The target is an HD domain-containing protein from Rhabditida.

Target sequence: MVCKWESHRESKFQAKLVHLADKLYNLRDLERATPVGWDRRRVKEYFKWSKEVVAAMKGTNENLEMLLDDIINKHLA

Starting antibody Fv, numbered sequentially along each chain: VH: QVQLVQSGAEVKKPGASVKVSCKASGYTFTFDYIGWFRQAPGQGLEWIGDINLYSGSTNYNEIFKGKATMTADTSTNTAYMELSSLRSEDTAVYYCSRTNFRTNETYWGQGTLVTVSS VL: DIQMTQRPDSLSASVGDRVTMSCKSSQSLLDSGNGKNLLTWYQQKPGQPPKLLIYWASTRQSGVPDRFSGSGSGTDFTFTISSLQPEDIATYYCQNNYDSPPTFGQGTKVEIK

Computed backbone of the complex, before any changes:
């Protein structure tokens, strides 16, 4: 039971890590260039939404969360 | 294959409502917006608004607030746009469109003609 | 809202001719954060949805022939067809992608003589 519970918890944790890493990659891409068919309002809304996503996933990885907070706060400032 | 397939043409009387669907297939899973546009006969294009398929967040052109309502069903990868209180000047072809921002691939639905006549 | 004005409203040219049209915005479309001019060009043939040709003012979409090009910055943009082909008969639209609403020009209709 402990191994199964720990394995399940690690699986959720690994999924969160991948999600945070993907989010960081996406936000870096948006900083480099506004996507085709997007405007600055849509980019800003994506950053605002990303802030909510990261907040809901706090406690997963301090380094990724700090990098995400930095890029999000810079963009939204 | 990525496609946006819209519902068929509609003929409505003034005062009625219409709901146009836009079903995405192929690649639609993350971080995608569906934009809605209209084009009246012989006229240019107008942006109605957009919706984020996963968050449900919507943004409307001010001139369509109160006229258009956009929704999405993520389980079927389908976006909807409802137009209320139809008038003859709402006669147009309505398009959905999306861009995959990672690949810059842009797709348009085939268009849905909505005709409003008494 | 950002107004987009296209010139001319229509033009007629022979196959092989160089065709040029302009698009002017009521304010700058240059995103200083990334250096991109957020201006898109579309081609639309009767009964069809728009087809994106050029984005970021000068970048061709994948699969778009080399004869189509865009240039300009800030408020003044140009779209060029270097050698007009019969299949290029269409209306061409510019679109502001700087701010919402992403407004369109009224279009330039291109016909063959």
């Amino acid at each position: 039971m402990v191994c199964k519970w720990e394995s399940h918890r690690e699986s959720k944790f690994q999924a969160k890590l991948v999600h945070l890493a993907d989010k960081l990659y996406n936000l870096r891409d948006l900083e480099r260039a506004t996507p085709v068919g997007w405007d600055r309002r849509r980019v800003k809304e994506y950053f605002k939404w990303s802030k909510e996503v990261v907040a809901a996933m706090k406690g997963t990885n301090e380094n990724l969360e700090m990098l995400l907070d930095d890029i999000i706060n810079k963009h939204l400032a | 294959q990525v496609q946006l397939v819209q519902s068929g043409a509609e003929v409505k009387k003034p005062g009625a409502s219409v709901k146009v669907s836009c079903k995405a297939s192929g690649y639609t899973f993350t971080f995608d917006y569906i934009g809605w546009f209209r084009q009246a006969p012989g006229q240019g294009l107008e942006w109605i608004g957009d919706i984020n398929l996963y968050s449900g967040s919507t943004n409307y052109n001010e001139i369509f607030k109160g006229k258009a309502t956009m929704t999405a069903d993520t389980s079927t990868n389908t976006a909807y746009m409802e137009l209320s209180s139809l008038r003859s000047e709402d006669t147009a072809v309505y398009y959905c469109s999306r861009t995959n921002f990672r690949t810059n691939e842009t797709y348009w639905g085939q268009g849905t003609l909505v005709t409003v006549s008494s | 809202d950002i107004q987009m004005t296209q010139r001319p409203d229509s033009l007629s040219a022979s196959v092989g001719d160089r065709v040029t049209m302009s698009c002017k915005s009521s304010q700058s479309l240059l995103d200083s954060g990334n250096g991109k001019n957020l201006l898109t060009w579309y081609q639309q043939k009767p009964g069809q949805p728009p087809k994106l040709l050029i984005y970021w003012a000068s970048t061709r979409q994948s699969g778009v022939p080399d004869r189509f090009s865009g240039s300009g910055s800030g408020t003044d943009f140009t779209f060029t067809i270097s050698s007009l082909q019969p299949e290029d008969i269409a209306t061409y639209y510019c679109q502001n992608n700087y701010d919402s609403p992403p407004t369109f020009g009224q279009g330039t209709k291109v016909e063959i003589k």

Every structure described here, and every gain, loss or lack of effect, was computed rather than measured.

## Mutant 1: heavy-chain N100A

With N100A in CDR-H3, predicted affinity rose. Neither asparagine nor alanine made steady contact with the target, but nearby heavy-chain R102 gained a salt bridge to target D22. The smaller residue may have helped indirectly, by letting the loop settle differently. This mutant became the current lead.

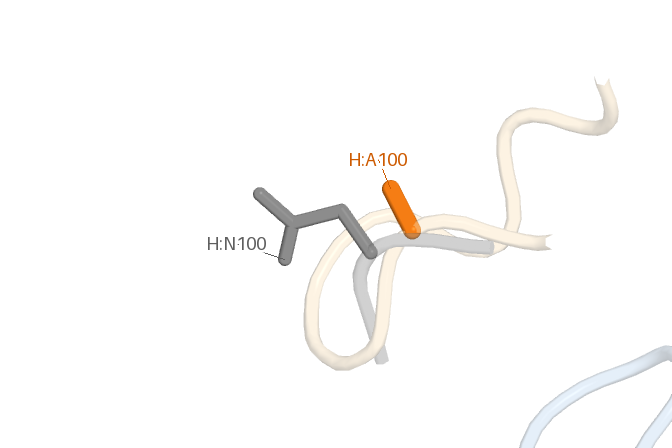
Heavy-chain N100A, with no target residue near enough to draw; close-ups show old side chains in gray, new ones in orange and target residues in blue. Only one of the repeated predictions is pictured each time, with dashes for its possible hydrogen bonds; only those that persist from model to model count as bonds in the text.

## Mutant 2: heavy-chain D50N

D50N in CDR-H2 came out far behind in the prediction. Aspartate had formed salt bridges with target R41 and R42, whereas the mutant could not be placed reliably on the target. Asparagine is similar in size but neutral, which points to the charge as the important feature.

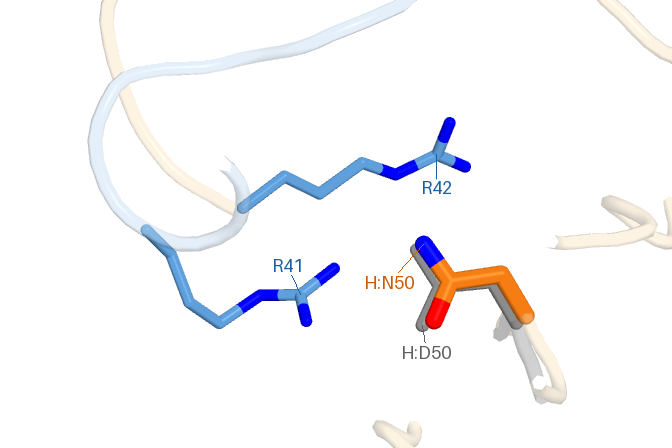
Heavy-chain D50N, overlaid on the earlier pose beside target R41 and R42.

## Mutant 3: heavy-chain F101Y + light-chain Y98V

Computed binding went down sharply with F101Y in CDR-H3 and Y98V in CDR-L3. Heavy-chain F101 had nestled among target N26, L30, P35, W38 and Y46; tyrosine hydrogen-bonded to the N26 backbone but lost Y46. Light-chain Y98 had held target R40 through packing and hydrogen bonds, while valine only grazed D39 and R40. Either a hydroxyl in a largely nonpolar pocket or the lost hold on R40 could be responsible.

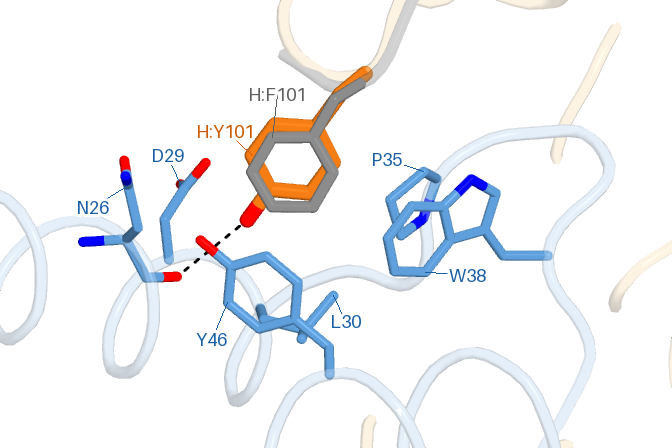
Heavy-chain F101Y among target N26, D29, L30, P35, W38 and Y46.

## Mutant 4: heavy-chain F31I + light-chain W56I

Pairing F31I in CDR-H1 with W56I in CDR-L2 made the antibody much less likely to bind, by the model. Heavy-chain F31 had lain against target W38, E45, Y46 and W49, but isoleucine reached only Y46. Light-chain W56 had covered target A33 and T34 and hydrogen-bonded to the T34 backbone; its replacement made no lasting contact. Branched side chains probably could not match the rings' broad surfaces, though neither mutation was tested alone.

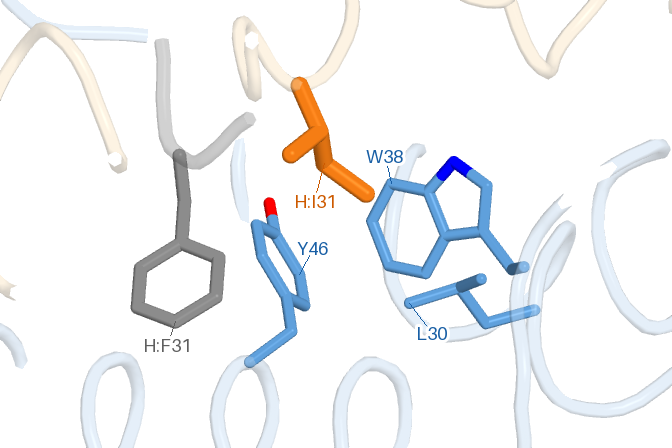
Heavy-chain F31I near target L30, W38 and Y46, with the old binder overlaid on the new pose.

## Mutant 5: heavy-chain F31Y

F31Y left predicted affinity about the same. Tyrosine kept the packing against target W38, Y46 and W49 and hydrogen-bonded to the E45 backbone. Retaining a ring apparently satisfied this aromatic patch, but the hydroxyl brought no clear benefit, and the current lead stayed.

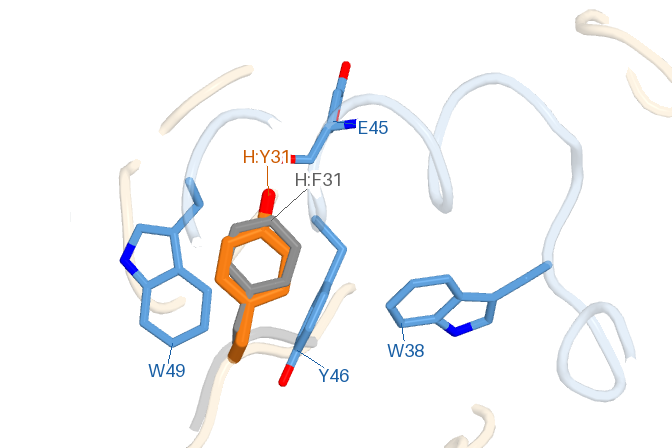
Heavy-chain F31Y with target W38, E45, Y46 and W49.

## Mutant 6: light-chain D31V

D31V in CDR-L1 came out level in the prediction and was not kept. Aspartate had hydrogen-bonded to target T34, which valine merely brushed. That bond seemed dispensable, perhaps because other light-chain residues also held T34.

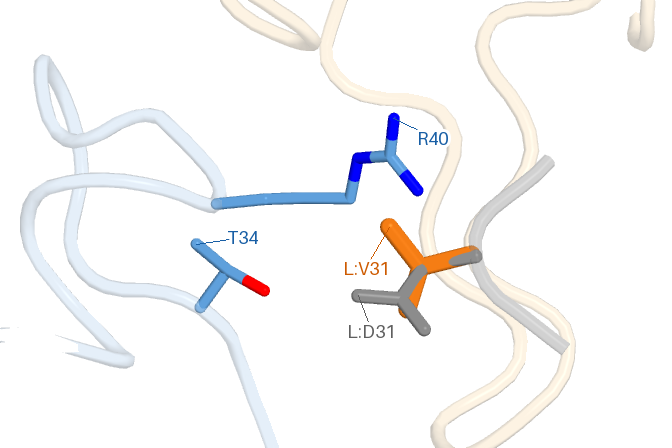
Light-chain D31V near target T34 and R40.

## Mutant 7: heavy-chain Y54H

Computed binding hardly moved with Y54H in CDR-H2. Like tyrosine, histidine rested against target W49, and it added a hydrogen bond to that residue. The bond may only have compensated for the smaller ring, and tyrosine was retained.

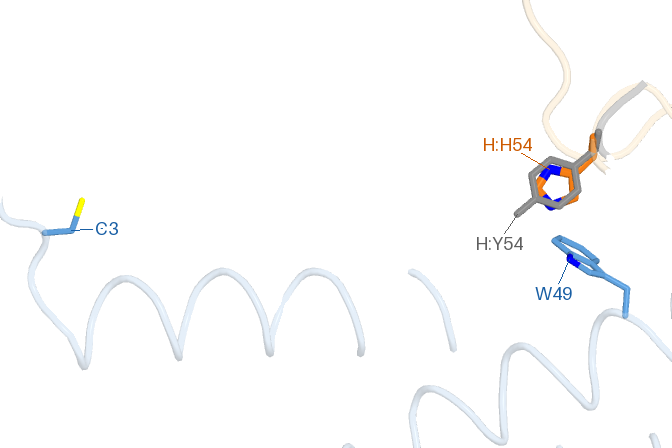
Heavy-chain Y54H near target C3 and W49.

## Mutant 8: heavy-chain F31Y + N104W

The mutant combining F31Y with N104W in CDR-H3 was predicted to bind more weakly. Heavy-chain N104 had hydrogen-bonded to the backbone of target V36; tryptophan lost that bond and spread across T34, P35 and V36. Heavy-chain Y31 now touched only target D22 and W49. Since F31Y alone was neutral, the bulky tryptophan was the likely cause, by itself or in combination.

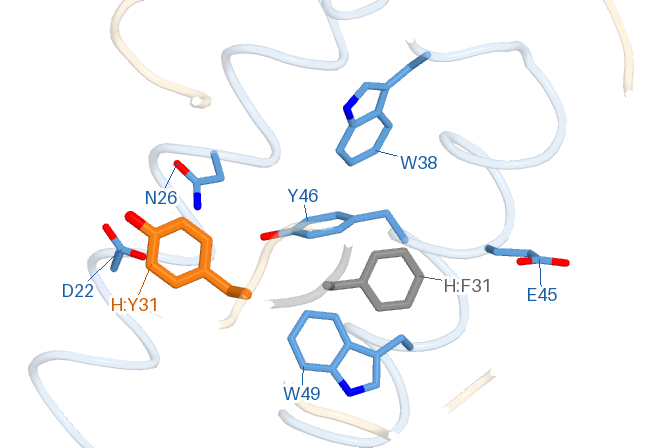
Heavy-chain F31Y with target D22, N26, W38, E45, Y46 and W49.

## Mutant 9: heavy-chain T99S + R102K

T99S + R102K, both in CDR-H3, came out ahead in the prediction. Threonine had hydrogen-bonded to the backbone of target V36, whereas serine sat against G37 and made a backbone hydrogen bond with W38. Lysine preserved the salt bridge to target D22 but shed arginine's contacts with Y25 and N26. Light-chain W56 also gained packing on target V36, while heavy-chain N104 lost its hydrogen bond there.

The slimmer side chains may have fitted the surface better, but their effects were not separated. Both joined N100A in the current lead.

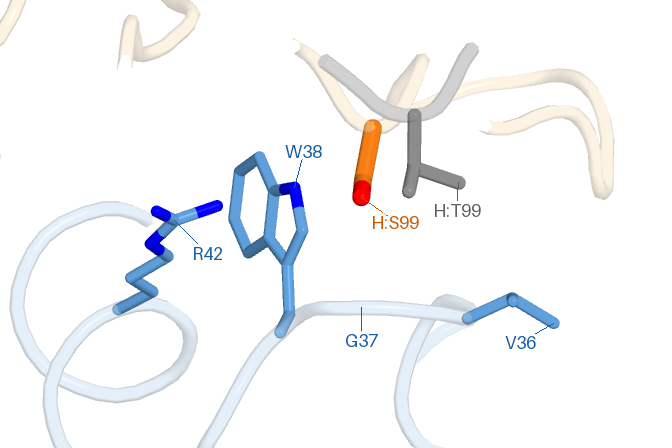
Heavy-chain T99S beside target V36, G37, W38 and R42.

## Mutant 10: heavy-chain Y54H

Repeated on the new current lead, Y54H made little difference to predicted affinity and was set aside. This time histidine lost tyrosine's packing against target W49, suggesting that this contact contributed little.

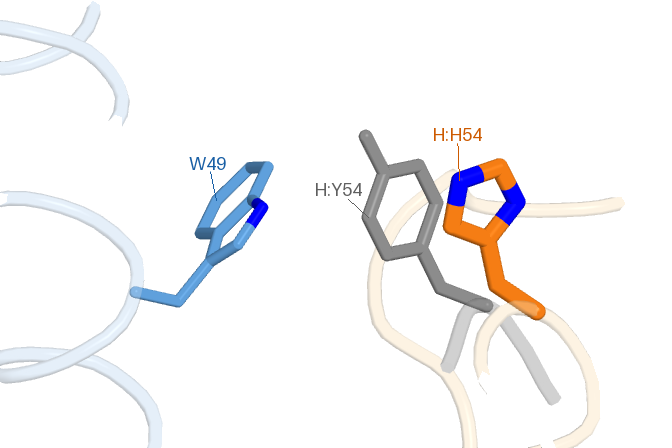
Heavy-chain Y54H with target W49.

## Mutant 11: heavy-chain D50E

Predicted affinity fell with D50E. Glutamate kept the salt bridge to target R42 but not to R41, and hydrogen bonds to target D39 and E45 disappeared elsewhere. Together with D50N, this suggests that the arginine pair favors a negative charge at aspartate's shorter reach.

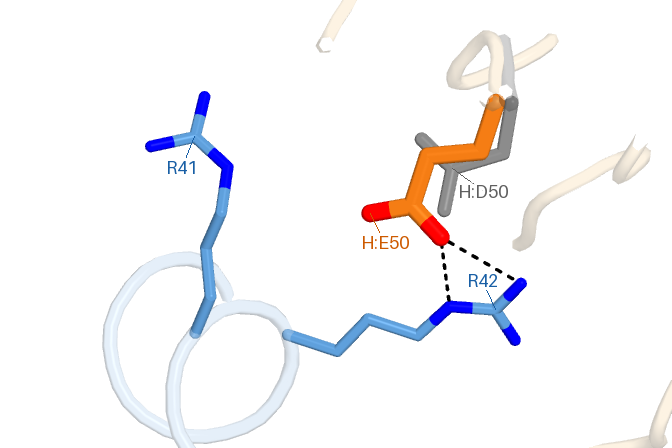
Heavy-chain D50E beside target R41 and R42.

## Mutant 12: heavy-chain F31I + light-chain L38T

Combining F31I with L38T in CDR-L1 sent computed binding far down. Isoleucine lost the hold that heavy-chain F31 had on the target's aromatic patch, and threonine lost the packing of light-chain L38 against target T34. Both mutants containing F31I fared badly, which casts suspicion on it, although each carried a second mutation.

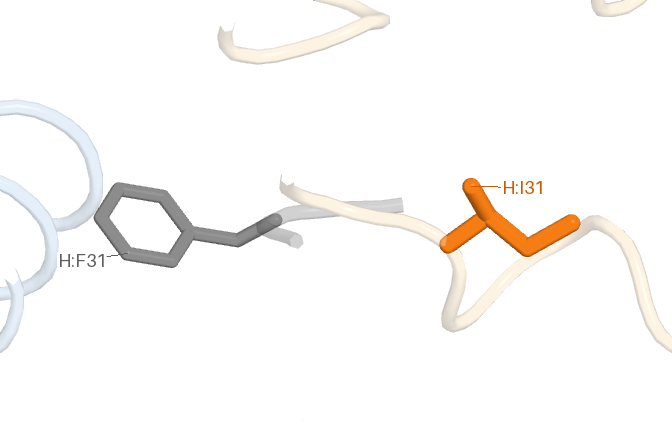
Heavy-chain F31I, with the old binder overlaid on the new pose and no target residue near enough to draw.

## Mutant 13: heavy-chain F101M + light-chain D99M

By the model, F101M with D99M in CDR-L3 was about as likely to bind as the current lead, which stayed. Heavy-chain M101, flexible and nonpolar, reached the same pocket residues as phenylalanine. Light-chain M99 gave up the salt bridge to target R40, but light-chain D31 formed one instead, possibly offsetting the loss.

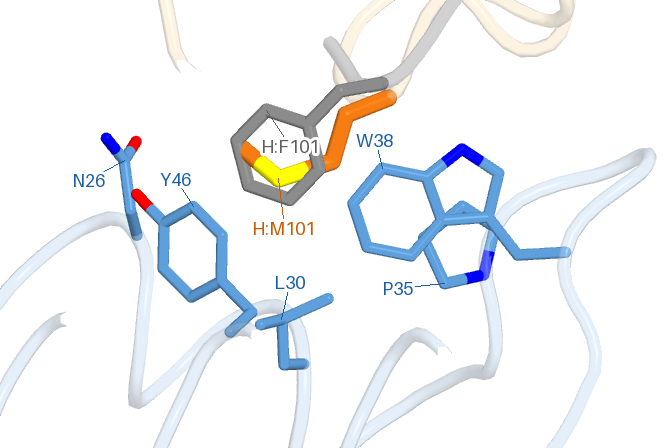
Heavy-chain F101M among target N26, L30, P35, W38 and Y46.

## Mutant 14: heavy-chain S99R

S99R caused a steep fall in predicted affinity. Serine had fitted against target G37 and W38, and with arginine no dependable arrangement of the complex emerged. A long, positive side chain probably lacked room there and may also have been repelled by target R42.

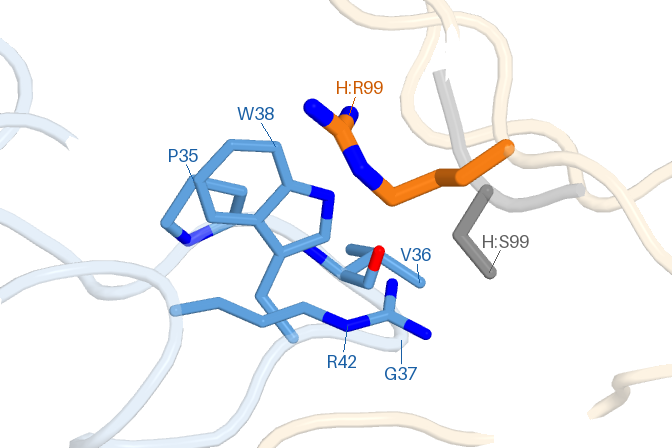
Heavy-chain S99R, overlaid on the earlier pose near target P35, V36, G37, W38 and R42.

## Mutant 15: heavy-chain Y33N + Y54E

Y33N in CDR-H1, paired with Y54E, came out behind in the prediction. Heavy-chain Y33 had packed against target W38 and R42 and hydrogen-bonded to E45; asparagine kept only R42. Heavy-chain E54 left target W49 for a salt bridge with K23 and a hydrogen bond to Y46, while heavy-chain F101 lost touch with Y46. The new polar contacts seemingly could not repay the lost aromatic packing, but neither mutation can be singled out.

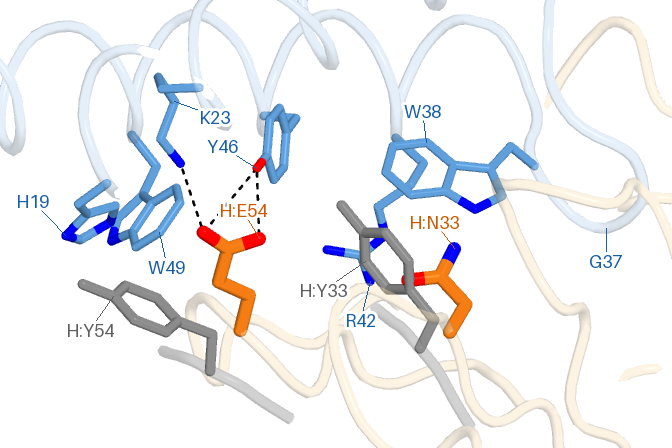
Heavy-chain Y33N + Y54E near target K23, W38, R42, Y46 and W49, with the old binder overlaid on the new pose.

## Mutant 16: heavy-chain F101V + light-chain D31N

Weaker binding was predicted for F101V + D31N. Of the pocket residues that heavy-chain F101 had touched, valine reached only target W38. Light-chain N31 kept the hydrogen bond to target T34, and that position had already tolerated valine, so an underfilled pocket is the likelier explanation.

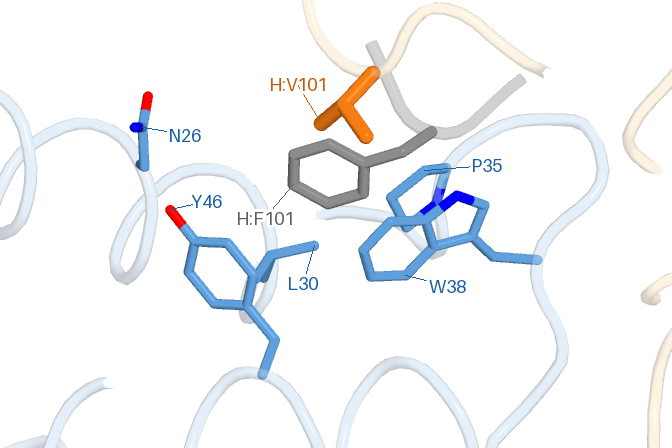
Heavy-chain F101V among target N26, L30, P35, W38 and Y46.

## The final design

The best design was mutant 9, carrying heavy-chain T99S + N100A + R102K. It came out far ahead of the starting antibody in the prediction, with moderate confidence in its modelled interface.

Final sequence: VH: QVQLVQSGAEVKKPGASVKVSCKASGYTFTFDYIGWFRQAPGQGLEWIGDINLYSGSTNYNEIFKGKATMTADTSTNTAYMELSSLRSEDTAVYYCSRSAFKTNETYWGQGTLVTVSS VL: DIQMTQRPDSLSASVGDRVTMSCKSSQSLLDSGNGKNLLTWYQQKPGQPPKLLIYWASTRQSGVPDRFSGSGSGTDFTFTISSLQPEDIATYYCQNNYDSPPTFGQGTKVEIK

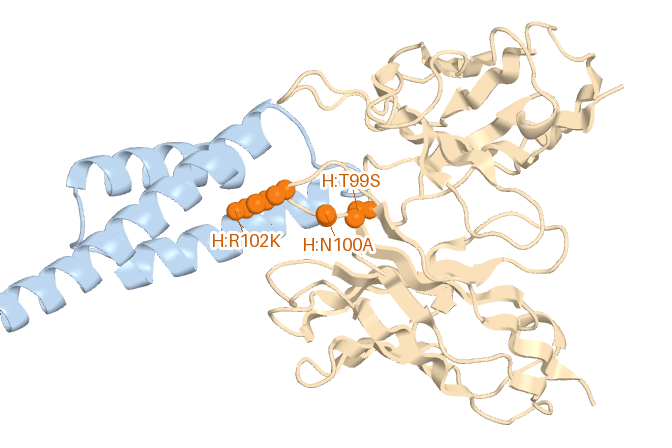
The final complex, with the target in pale blue, the binder in pale orange and side chains that differ from the start as orange spheres.

## What this target wants from a binder

The predictions favor aspartate at heavy-chain 50, facing target R41 and R42, and a sizable nonpolar residue, phenylalanine or possibly methionine, at heavy-chain 101. They also favor small residues at heavy-chain 99 and 100, with a positive side chain at 102 facing target D22.

Evidence mostly from paired mutations supports aromatic rings at heavy-chain 31 and 33 around target W38, at light-chain 56 along the target's A33–V36 stretch, and at light-chain 98 against target R40. Heavy-chain 54 and light-chain 31 appear more tolerant.

The predictions argue against neutralizing or lengthening heavy-chain D50, adding bulk at heavy-chain 99 or probably 104, and trading interface rings for short or branched side chains.